The target is a 2'-5' RNA ligase family protein from Micrococcales.

Target sequence: MGASESPLSRAVSVSPTILPGKSYLSLILEVPDDVQDAVMNWRRQHGAAEGYPPHITVFISELGEKPYVEANRFLREMRSELRGRGPAEIALSGTGTFRPISDVVYLALARGSDFLNHLHEQCRRIRNSASPFMFHPHMTIVQNERRQLLEAAFRAFDAFEAHFTVHRACAFLSDEEGWTHLGNISFD

Starting minibinder sequence: SREENLERKIKAQEAFEKAVEDYLKKYGDGDEGEVKAQLNKELQEFHQTLENIRKEYKAEQAK

Predicted complex (target, then binder):
């Protein structure tokens, strides 16, 4: 059964694949409630896994033997780099997909990709990325679902658009016990 | 039109899907680094195509 699974599917996932004994640091941007609700309502209506609330992933890094020490060091350095940066404008417009490399359908960024690419590169100067792929800013609608459901999402959100301002990034640690909010990095 | 834009995205996705499947069929059990590099290249080209389609559609709407 698993022989056809893409070797790179977890590398582009919004949520890291939790291996026994492994921890991951995720840095994300929040999206407005109406965007979250649109995606969450669609997931519920179609029986898709609800997962973690919709967000825009900036960076995912595998943590080592002292995950909280490593994560707090990352937060301290990023807070120093981003102090006074100022808010950023994000626009989401229409759908894309990582199929067949990864079973993900997403909302694409029409505005804000340069900001996210820059922020991602700032993270990479501090820690190695968990992904071997080039960073592609996106907001996941659905992932790891049957092909027909992925195709339905791709069509259903094709005309979806949203524009909003982000003022902070949020850091999470995920392991076998779940997701733990570590703190926020204000752009103020 | 909106429907024409969606068709372009679907055809681009189908082409990307075929390219990846064909590559993995022939070379998927080869050197892991080379496979990952090629998949990165294909993904980057596909996303550039999607971005171009989006930009062209938005330019048409502005007229």
């Amino acid at each position: 059964m698993g022989a056809s699974e893409s070797p790179l599917s977890r590398a582009v996932s919004v949520s890291p694949t939790i291996l026994p004994g492994k921890s991951y640091l995720s840095l994300i941007l929040e999206v407005p409630d109406d965007v979250q609700d649109a995606v969450m309502n669609w997931r519920r209506q179609h029986g898709a896994a609800e997962g973690y609330p919709p967000h825009i992933t900036v960076f995912i890094s595998e943590l080592g033997e002292k995950p909280y020490v490593e994560a707090n060091r990352f937060l301290r350095e990023m807070r120093s780099e981003l102090r006074g940066r100022g808010p950023a404008e994000i626009a989401l417009s229409g759908t894309g997909t990582f199929r067949p490399i990864s079973d993900v359908v997403y909302l694409a960024l029409a505005r804000g990709s340069d900001f996210l690419n820059h922020l991602h590169e700032q993270c990479r100067r501090i820690r190695n990325s968990a992904s071997p792929f080039m960073f592609h800013p996106h907001m996941t609608i659905v992932q790891n679902e049957r092909r027909q459901l992925l195709e339905a999402a791709f069509r259903a959100f094709d005309a979806f658009e949203a524009h909003f301002t982000v003022h902070r990034a949020c850091a999470f640690l995920s392991d076998e016990e779940g997701w733990t909010h570590l703190g926020n990095i204000s752009f103020d | 039109s909106r429907e024409e834009n969606l068709e372009r995205k679907i055809k681009a996705q189908e082409a990307f899907e075929k390219a990846v499947e064909d590559y993995l069929k022939k070379y998927g059990d080869g050197d892991e680094g080379e496979v990952k590099a090629q998949l990165n290249k294909e993904l980057q080209e596909f996303h550039q195509t999607l971005e171009n389609i989006r930009k062209e559609y938005k330019a048409e709407q502005a007229k």

All structures were modelled, and each mutation's effect on binding was computed rather than measured.

## Mutant 1: p.Gln13Asn

In the binder's first helix, Gln13 lay against target Thr97 and hydrogen-bonded to the backbone of target Arg99. Shortening it to asparagine greatly improved predicted binding, and this mutant became the incumbent, the basis for further mutations. Asn13 kept the backbone bond without the Thr97 contact. The shorter amide may have made that bond with less strain.

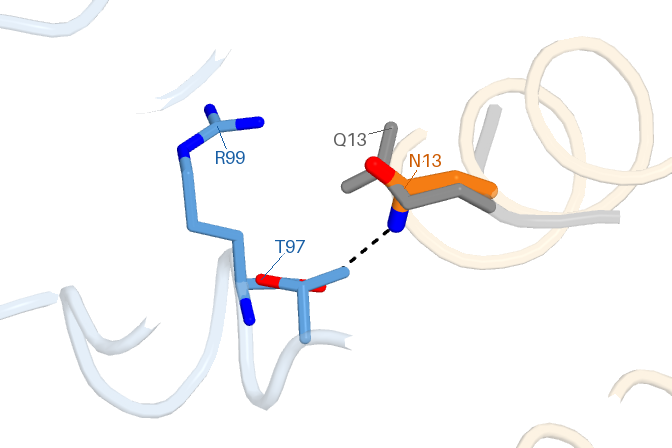
The p.Gln13Asn site, with the old side chain in gray, the new one in orange, and target Thr97 and Arg99 in blue. Each close-up shows one of several predicted models, with close polar atoms joined by dashes; only those that persist from model to model count as bonds in the text.

## Mutant 2: p.Lys9Arg

Lys9, in the binder's first helix, hydrogen-bonded to the backbone and side chain of target Thr95, rested on target Phe154 and formed a salt bridge with target Asp158. Arginine came out far behind in the prediction. It retained the Thr95 and Phe154 contacts but lost the salt bridge, suggesting that the shape of the charged group mattered.

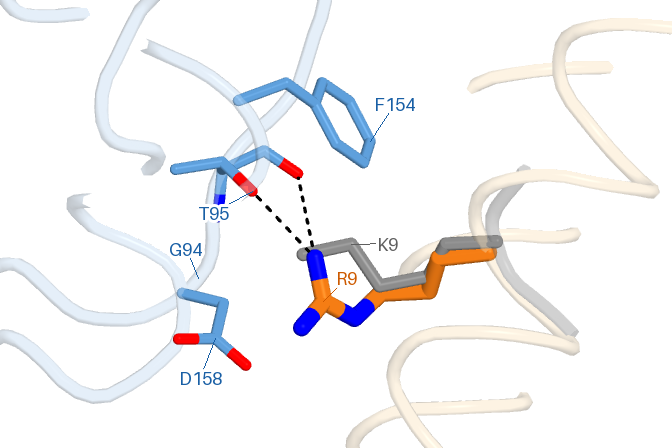
The p.Lys9Arg mutation beside target Thr95, Phe154 and Asp158.

## Mutant 3: p.Phe16Lys

Further along that helix, binder Phe16 covered the target loop residues Arg99, Pro100 and Ile101. Lysine was computed to be highly unfavorable. The binder could not be placed reliably, perhaps because a charged side chain suited this largely nonpolar patch poorly.

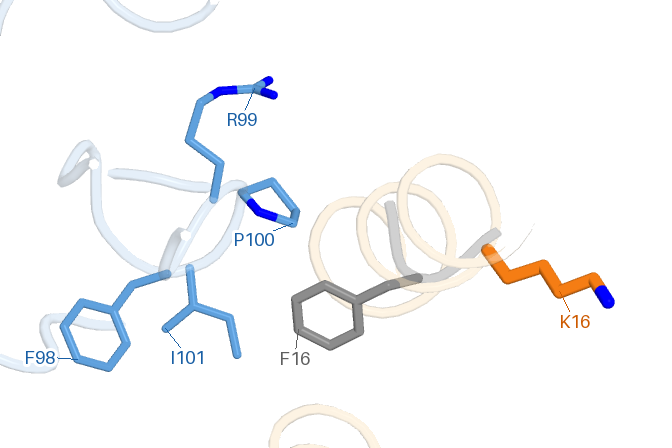
The p.Phe16Lys mutant overlaid on the incumbent's pose, with target residues Phe98 to Ile101.

## Mutant 4: p.Glu17His

The binder's neighboring Glu17 formed salt bridges with target Arg99 and Arg147 and touched Pro100. With histidine, predicted binding was sharply reduced. Only the Pro100 contact survived, so the lost charge pairing was the likely cause.

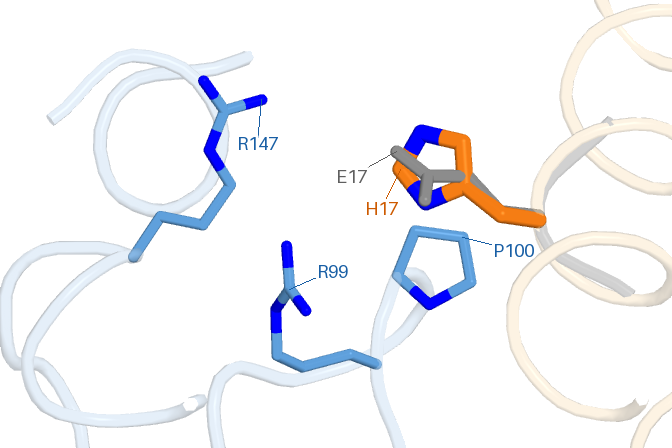
The p.Glu17His mutation with target Arg99, Pro100 and Arg147.

## Mutant 5: p.Glu17Arg

This mutation reversed the charge of binder Glu17, the partner of target Arg99 and Arg147. It was predicted to destabilize the complex. Arg17 still touched target Pro100 and paired with target Glu151, but sat close to the like-charged Arg99. The new salt bridge apparently could not replace the old ones.

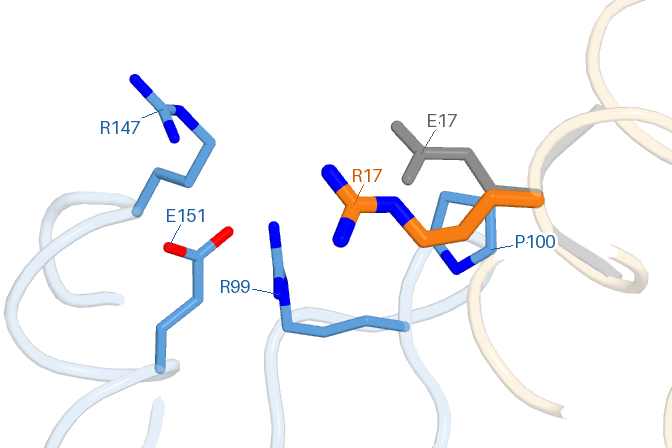
The p.Glu17Arg mutation among target Arg99, Pro100, Arg147 and Glu151.

## Mutant 6: p.Phe16Ala

Alanine removed the ring that binder Phe16 laid across target Arg99, Pro100 and Ile101. The prediction put this mutant far behind the incumbent. Ala16 only grazed Pro100 and was probably too small to cover the loop.

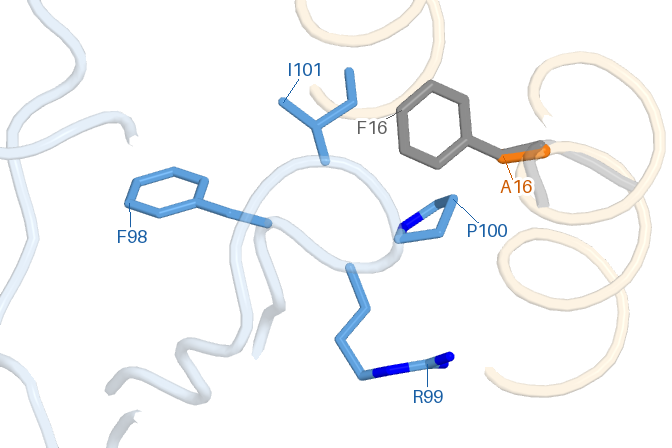
The p.Phe16Ala mutation against target residues Phe98 to Ile101.

## Mutant 7: p.Lys9Leu

Leucine replaced binder Lys9, which engaged target Thr95, Phe154 and Asp158. Predicted binding was greatly reduced. Leu9 kept only the Phe154 contact, the binder shifted, and its Asn13 lost the bond to target Arg99. The lysine's polar interactions seem to have helped hold the helix in place.

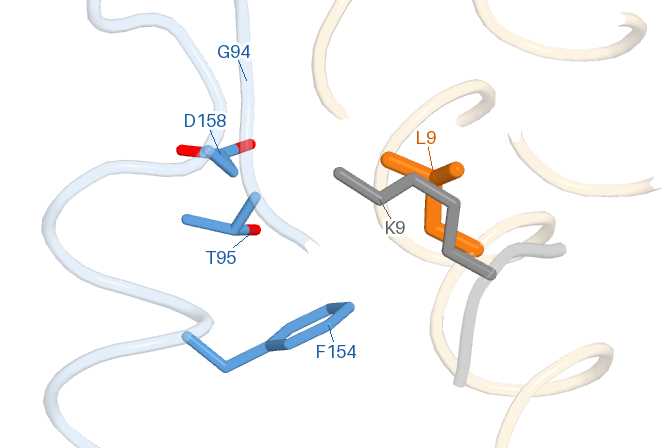
The p.Lys9Leu mutation near target Thr95, Phe154 and Asp158.

## Mutant 8: p.Arg2Lys

Near the binder's amino terminus, Arg2 leaned on target Ala159. The change to lysine was computed to be unfavorable. Lys2 merely brushed target Asp158 and Ala159, so with the charge conserved, looser packing may have been responsible.

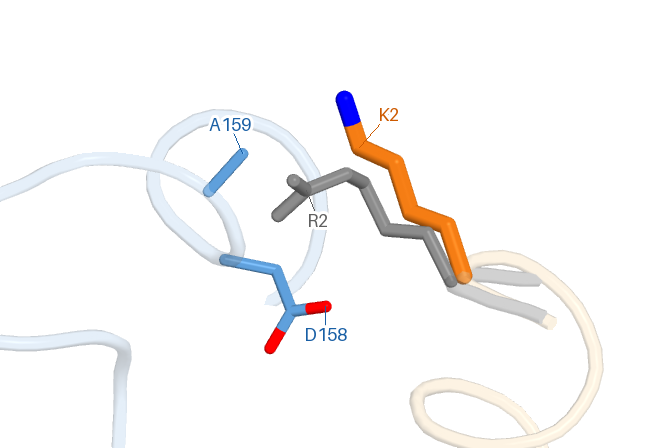
The p.Arg2Lys mutation with target Asp158 and Ala159.

## Mutant 9: p.Phe46Met

In the binder's second helix, Phe46 sat against target Thr97. Methionine was predicted to destabilize the complex severely. Met46 met target Pro100 instead, the binder moved, and the bond from its Asn13 to target Arg99 disappeared. The rigid ring may have braced the binding orientation.

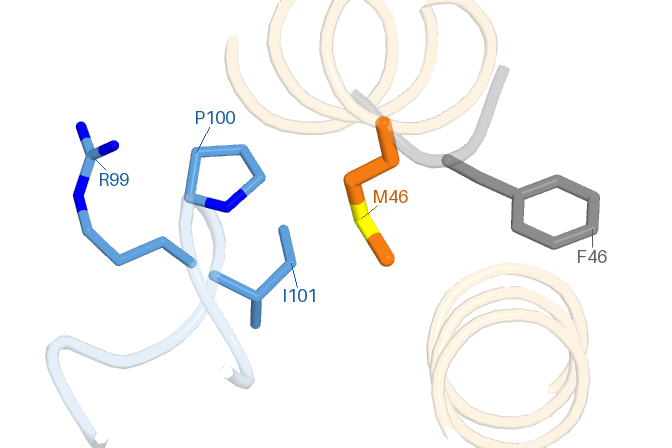
The p.Phe46Met site with the incumbent overlaid on the new pose, showing target Arg99, Pro100 and Ile101.

## Mutant 10: p.Asn5Leu

Binder Asn5, in the first helix, made only glancing contact with target Asp158. Leucine came out behind in the prediction. It touched Asp158 just as lightly, so the contacts did not explain the loss.

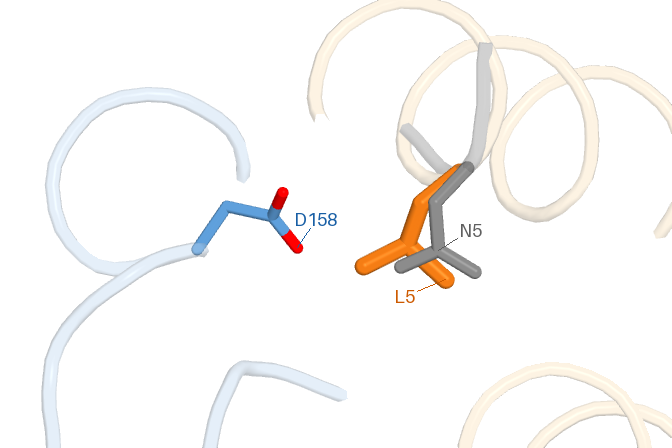
The p.Asn5Leu mutation next to target Asp158.

## Mutant 11: p.Asn13Asp

Binder Asn13, hydrogen-bonded to the backbone of target Arg99, was exchanged for its acidic counterpart. This was computed to be very unfavorable, and no dependable binding orientation emerged. Aspartate matches asparagine in size but lacks the amide's hydrogen-bond donor, which the backbone contact may have required.

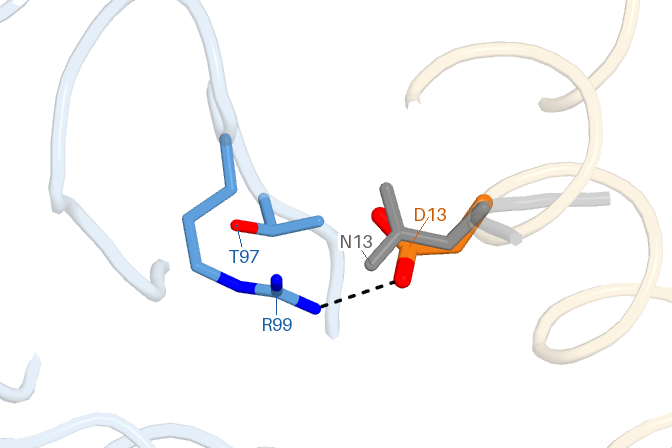
The p.Asn13Asp mutation with target Thr97 and Arg99.

## Mutant 12: p.Phe16Tyr

Tyrosine added a hydroxyl to binder Phe16, whose ring lay on target Arg99, Pro100 and Ile101. Predicted binding was steeply reduced, and the binder's placement became uncertain. The site may have offered the hydroxyl neither room nor a polar partner.

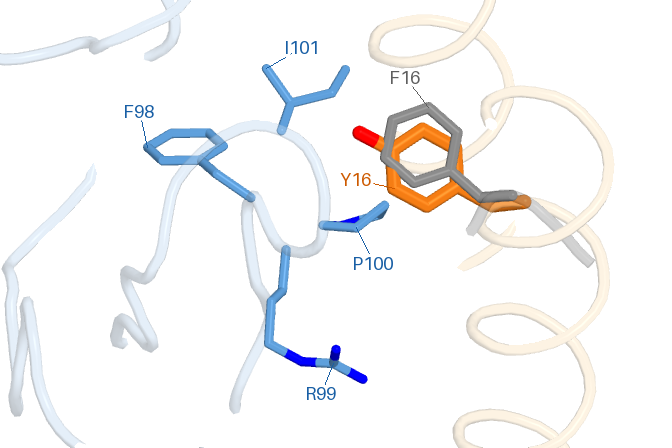
The p.Phe16Tyr mutation beside target residues Phe98 to Ile101.

## Mutant 13: p.Lys36Gln

Lys36, in the binder's second helix, scarcely reached target Phe133. Glutamine left predicted binding essentially unchanged and was not kept. Gln36 settled against target Pro132 and Phe133, but a polar amide may have gained little from that nonpolar surface.

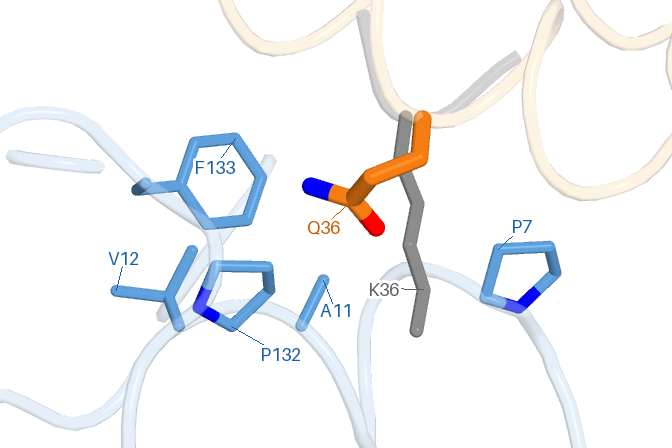
The p.Lys36Gln mutation near target Val12, Pro132 and Phe133.

## Mutant 14: p.Lys36Leu

The same binder lysine, at the edge of target Phe133, was changed to leucine. This mutant came out ahead in the prediction and became the incumbent. Leu36 lay against target Pro132 and Phe133, and binder Asn40 gained a hydrogen bond to the Pro132 backbone. Since glutamine had reached the same residues without benefit, leucine's hydrophobicity probably made the difference.

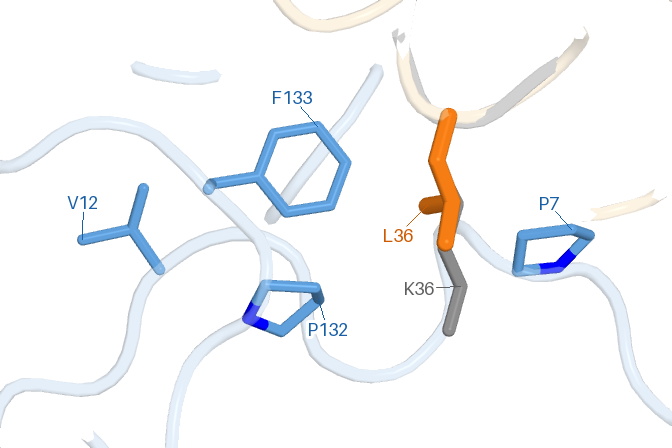
The p.Lys36Leu mutation near target Val12, Pro132 and Phe133.

## Mutant 15: p.His47Ile

Binder His47, in the second helix, contacted target Phe98 and His136 and hydrogen-bonded to the latter. Isoleucine was predicted to stabilize the complex and was carried forward. Ile47 gave up the hydrogen bond but kept the packing, while binder Leu43 gained contact with target Phe133 and His136, and binder Leu36 with target Val12. Closer nonpolar packing along the helix plausibly outweighed the lost bond.

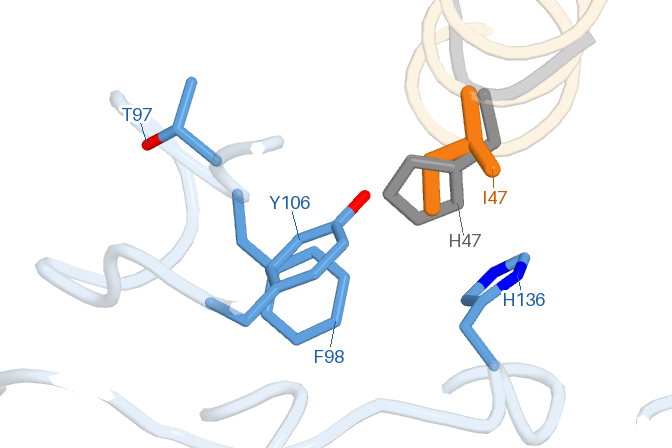
The p.His47Ile mutation among target Thr97, Phe98, Tyr106 and His136.

## Mutant 16: p.Phe16Leu

In the new incumbent, binder Phe16 still spanned target Arg99, Pro100 and Ile101. With leucine, predicted binding was about unchanged, and phenylalanine stayed. Leu16 contacted only Pro100, suggesting that a sizeable nonpolar side chain could suffice without an aromatic ring, at least in this background.

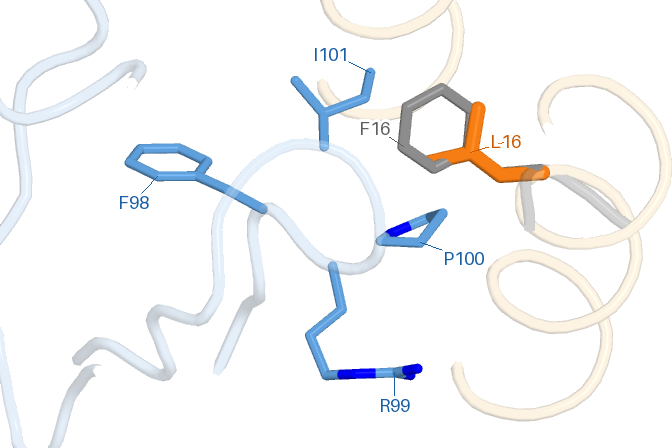
The p.Phe16Leu mutation against target residues Phe98 to Ile101.

## Mutant 17: p.Lys9Leu

Leucine was tried again at binder position 9, now alongside Leu36 and Ile47, where the lysine still engaged target Thr95, Phe154 and Asp158. The mutant fell far behind in the prediction and could not be positioned with confidence. The changes in the second helix apparently did not compensate for losing the lysine's polar contacts.

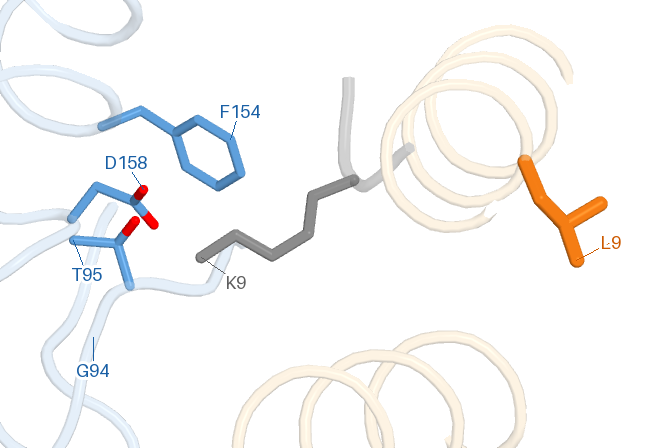
The p.Lys9Leu mutant overlaid on the incumbent's pose, with target Thr95, Phe154 and Asp158.

## Mutant 18: p.Leu6Tyr

Leu6, in the binder's first helix, rested against target Phe154, Arg155 and Asp158. Tyrosine came out roughly level in the prediction, so the incumbent stood. Tyr6 touched the same residues, suggesting room for a larger side chain, and a new salt bridge between binder Glu3 and target Arg155 brought no evident net gain.

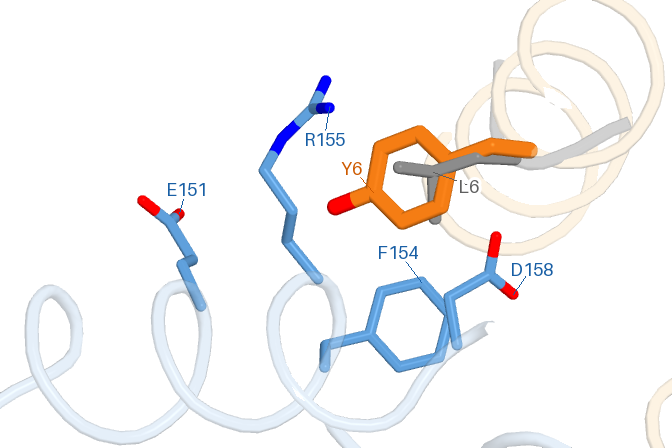
The p.Leu6Tyr mutation with target Glu151, Phe154, Arg155 and Asp158.

## What the predictions favored

The best design combined p.Gln13Asn, p.Lys36Leu and p.His47Ile. Its interface was modelled with confidence, and its predicted binding was greatly improved over the start.

Final sequence: SREENLERKIKANEAFEKAVEDYLKKYGDGDEGEVLAQLNKELQEFIQTLENIRKEYKAEQAK

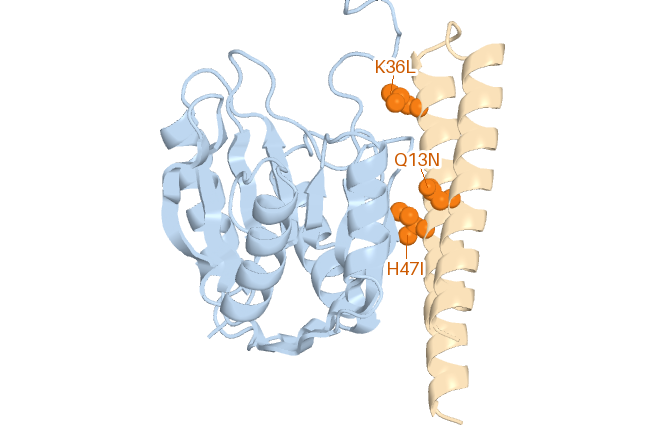
The final complex, with the target in pale blue, the binder in pale orange and the mutated side chains as orange spheres.

On the binder's first helix, the predictions favored precisely matched polar groups: lysine at position 9 for target Thr95 and Asp158, a short neutral amide at 13 for the target's Arg99 backbone, and glutamate at 17 for target Arg99 and Arg147. Binder position 16 called for a sizeable nonpolar residue, phenylalanine or leucine, over target Pro100. Toward the binder's amino terminus, position 6 accepted leucine or tyrosine, while Arg2 and Asn5 were preferred to the replacements tried.

On the second helix, they favored hydrophobic side chains: leucine at 36 against target Pro132 and Phe133, phenylalanine at 46 against target Thr97, and isoleucine at 47 against target Phe98 and His136.

The binder changes to avoid, by these predictions, were arginine or leucine at 9, aspartate at 13, a tiny, charged or hydroxyl-bearing residue at 16, loss of the negative charge at 17, and methionine at 46. Several of these look conservative, so exact fit to this target seemed to count for more than chemical resemblance.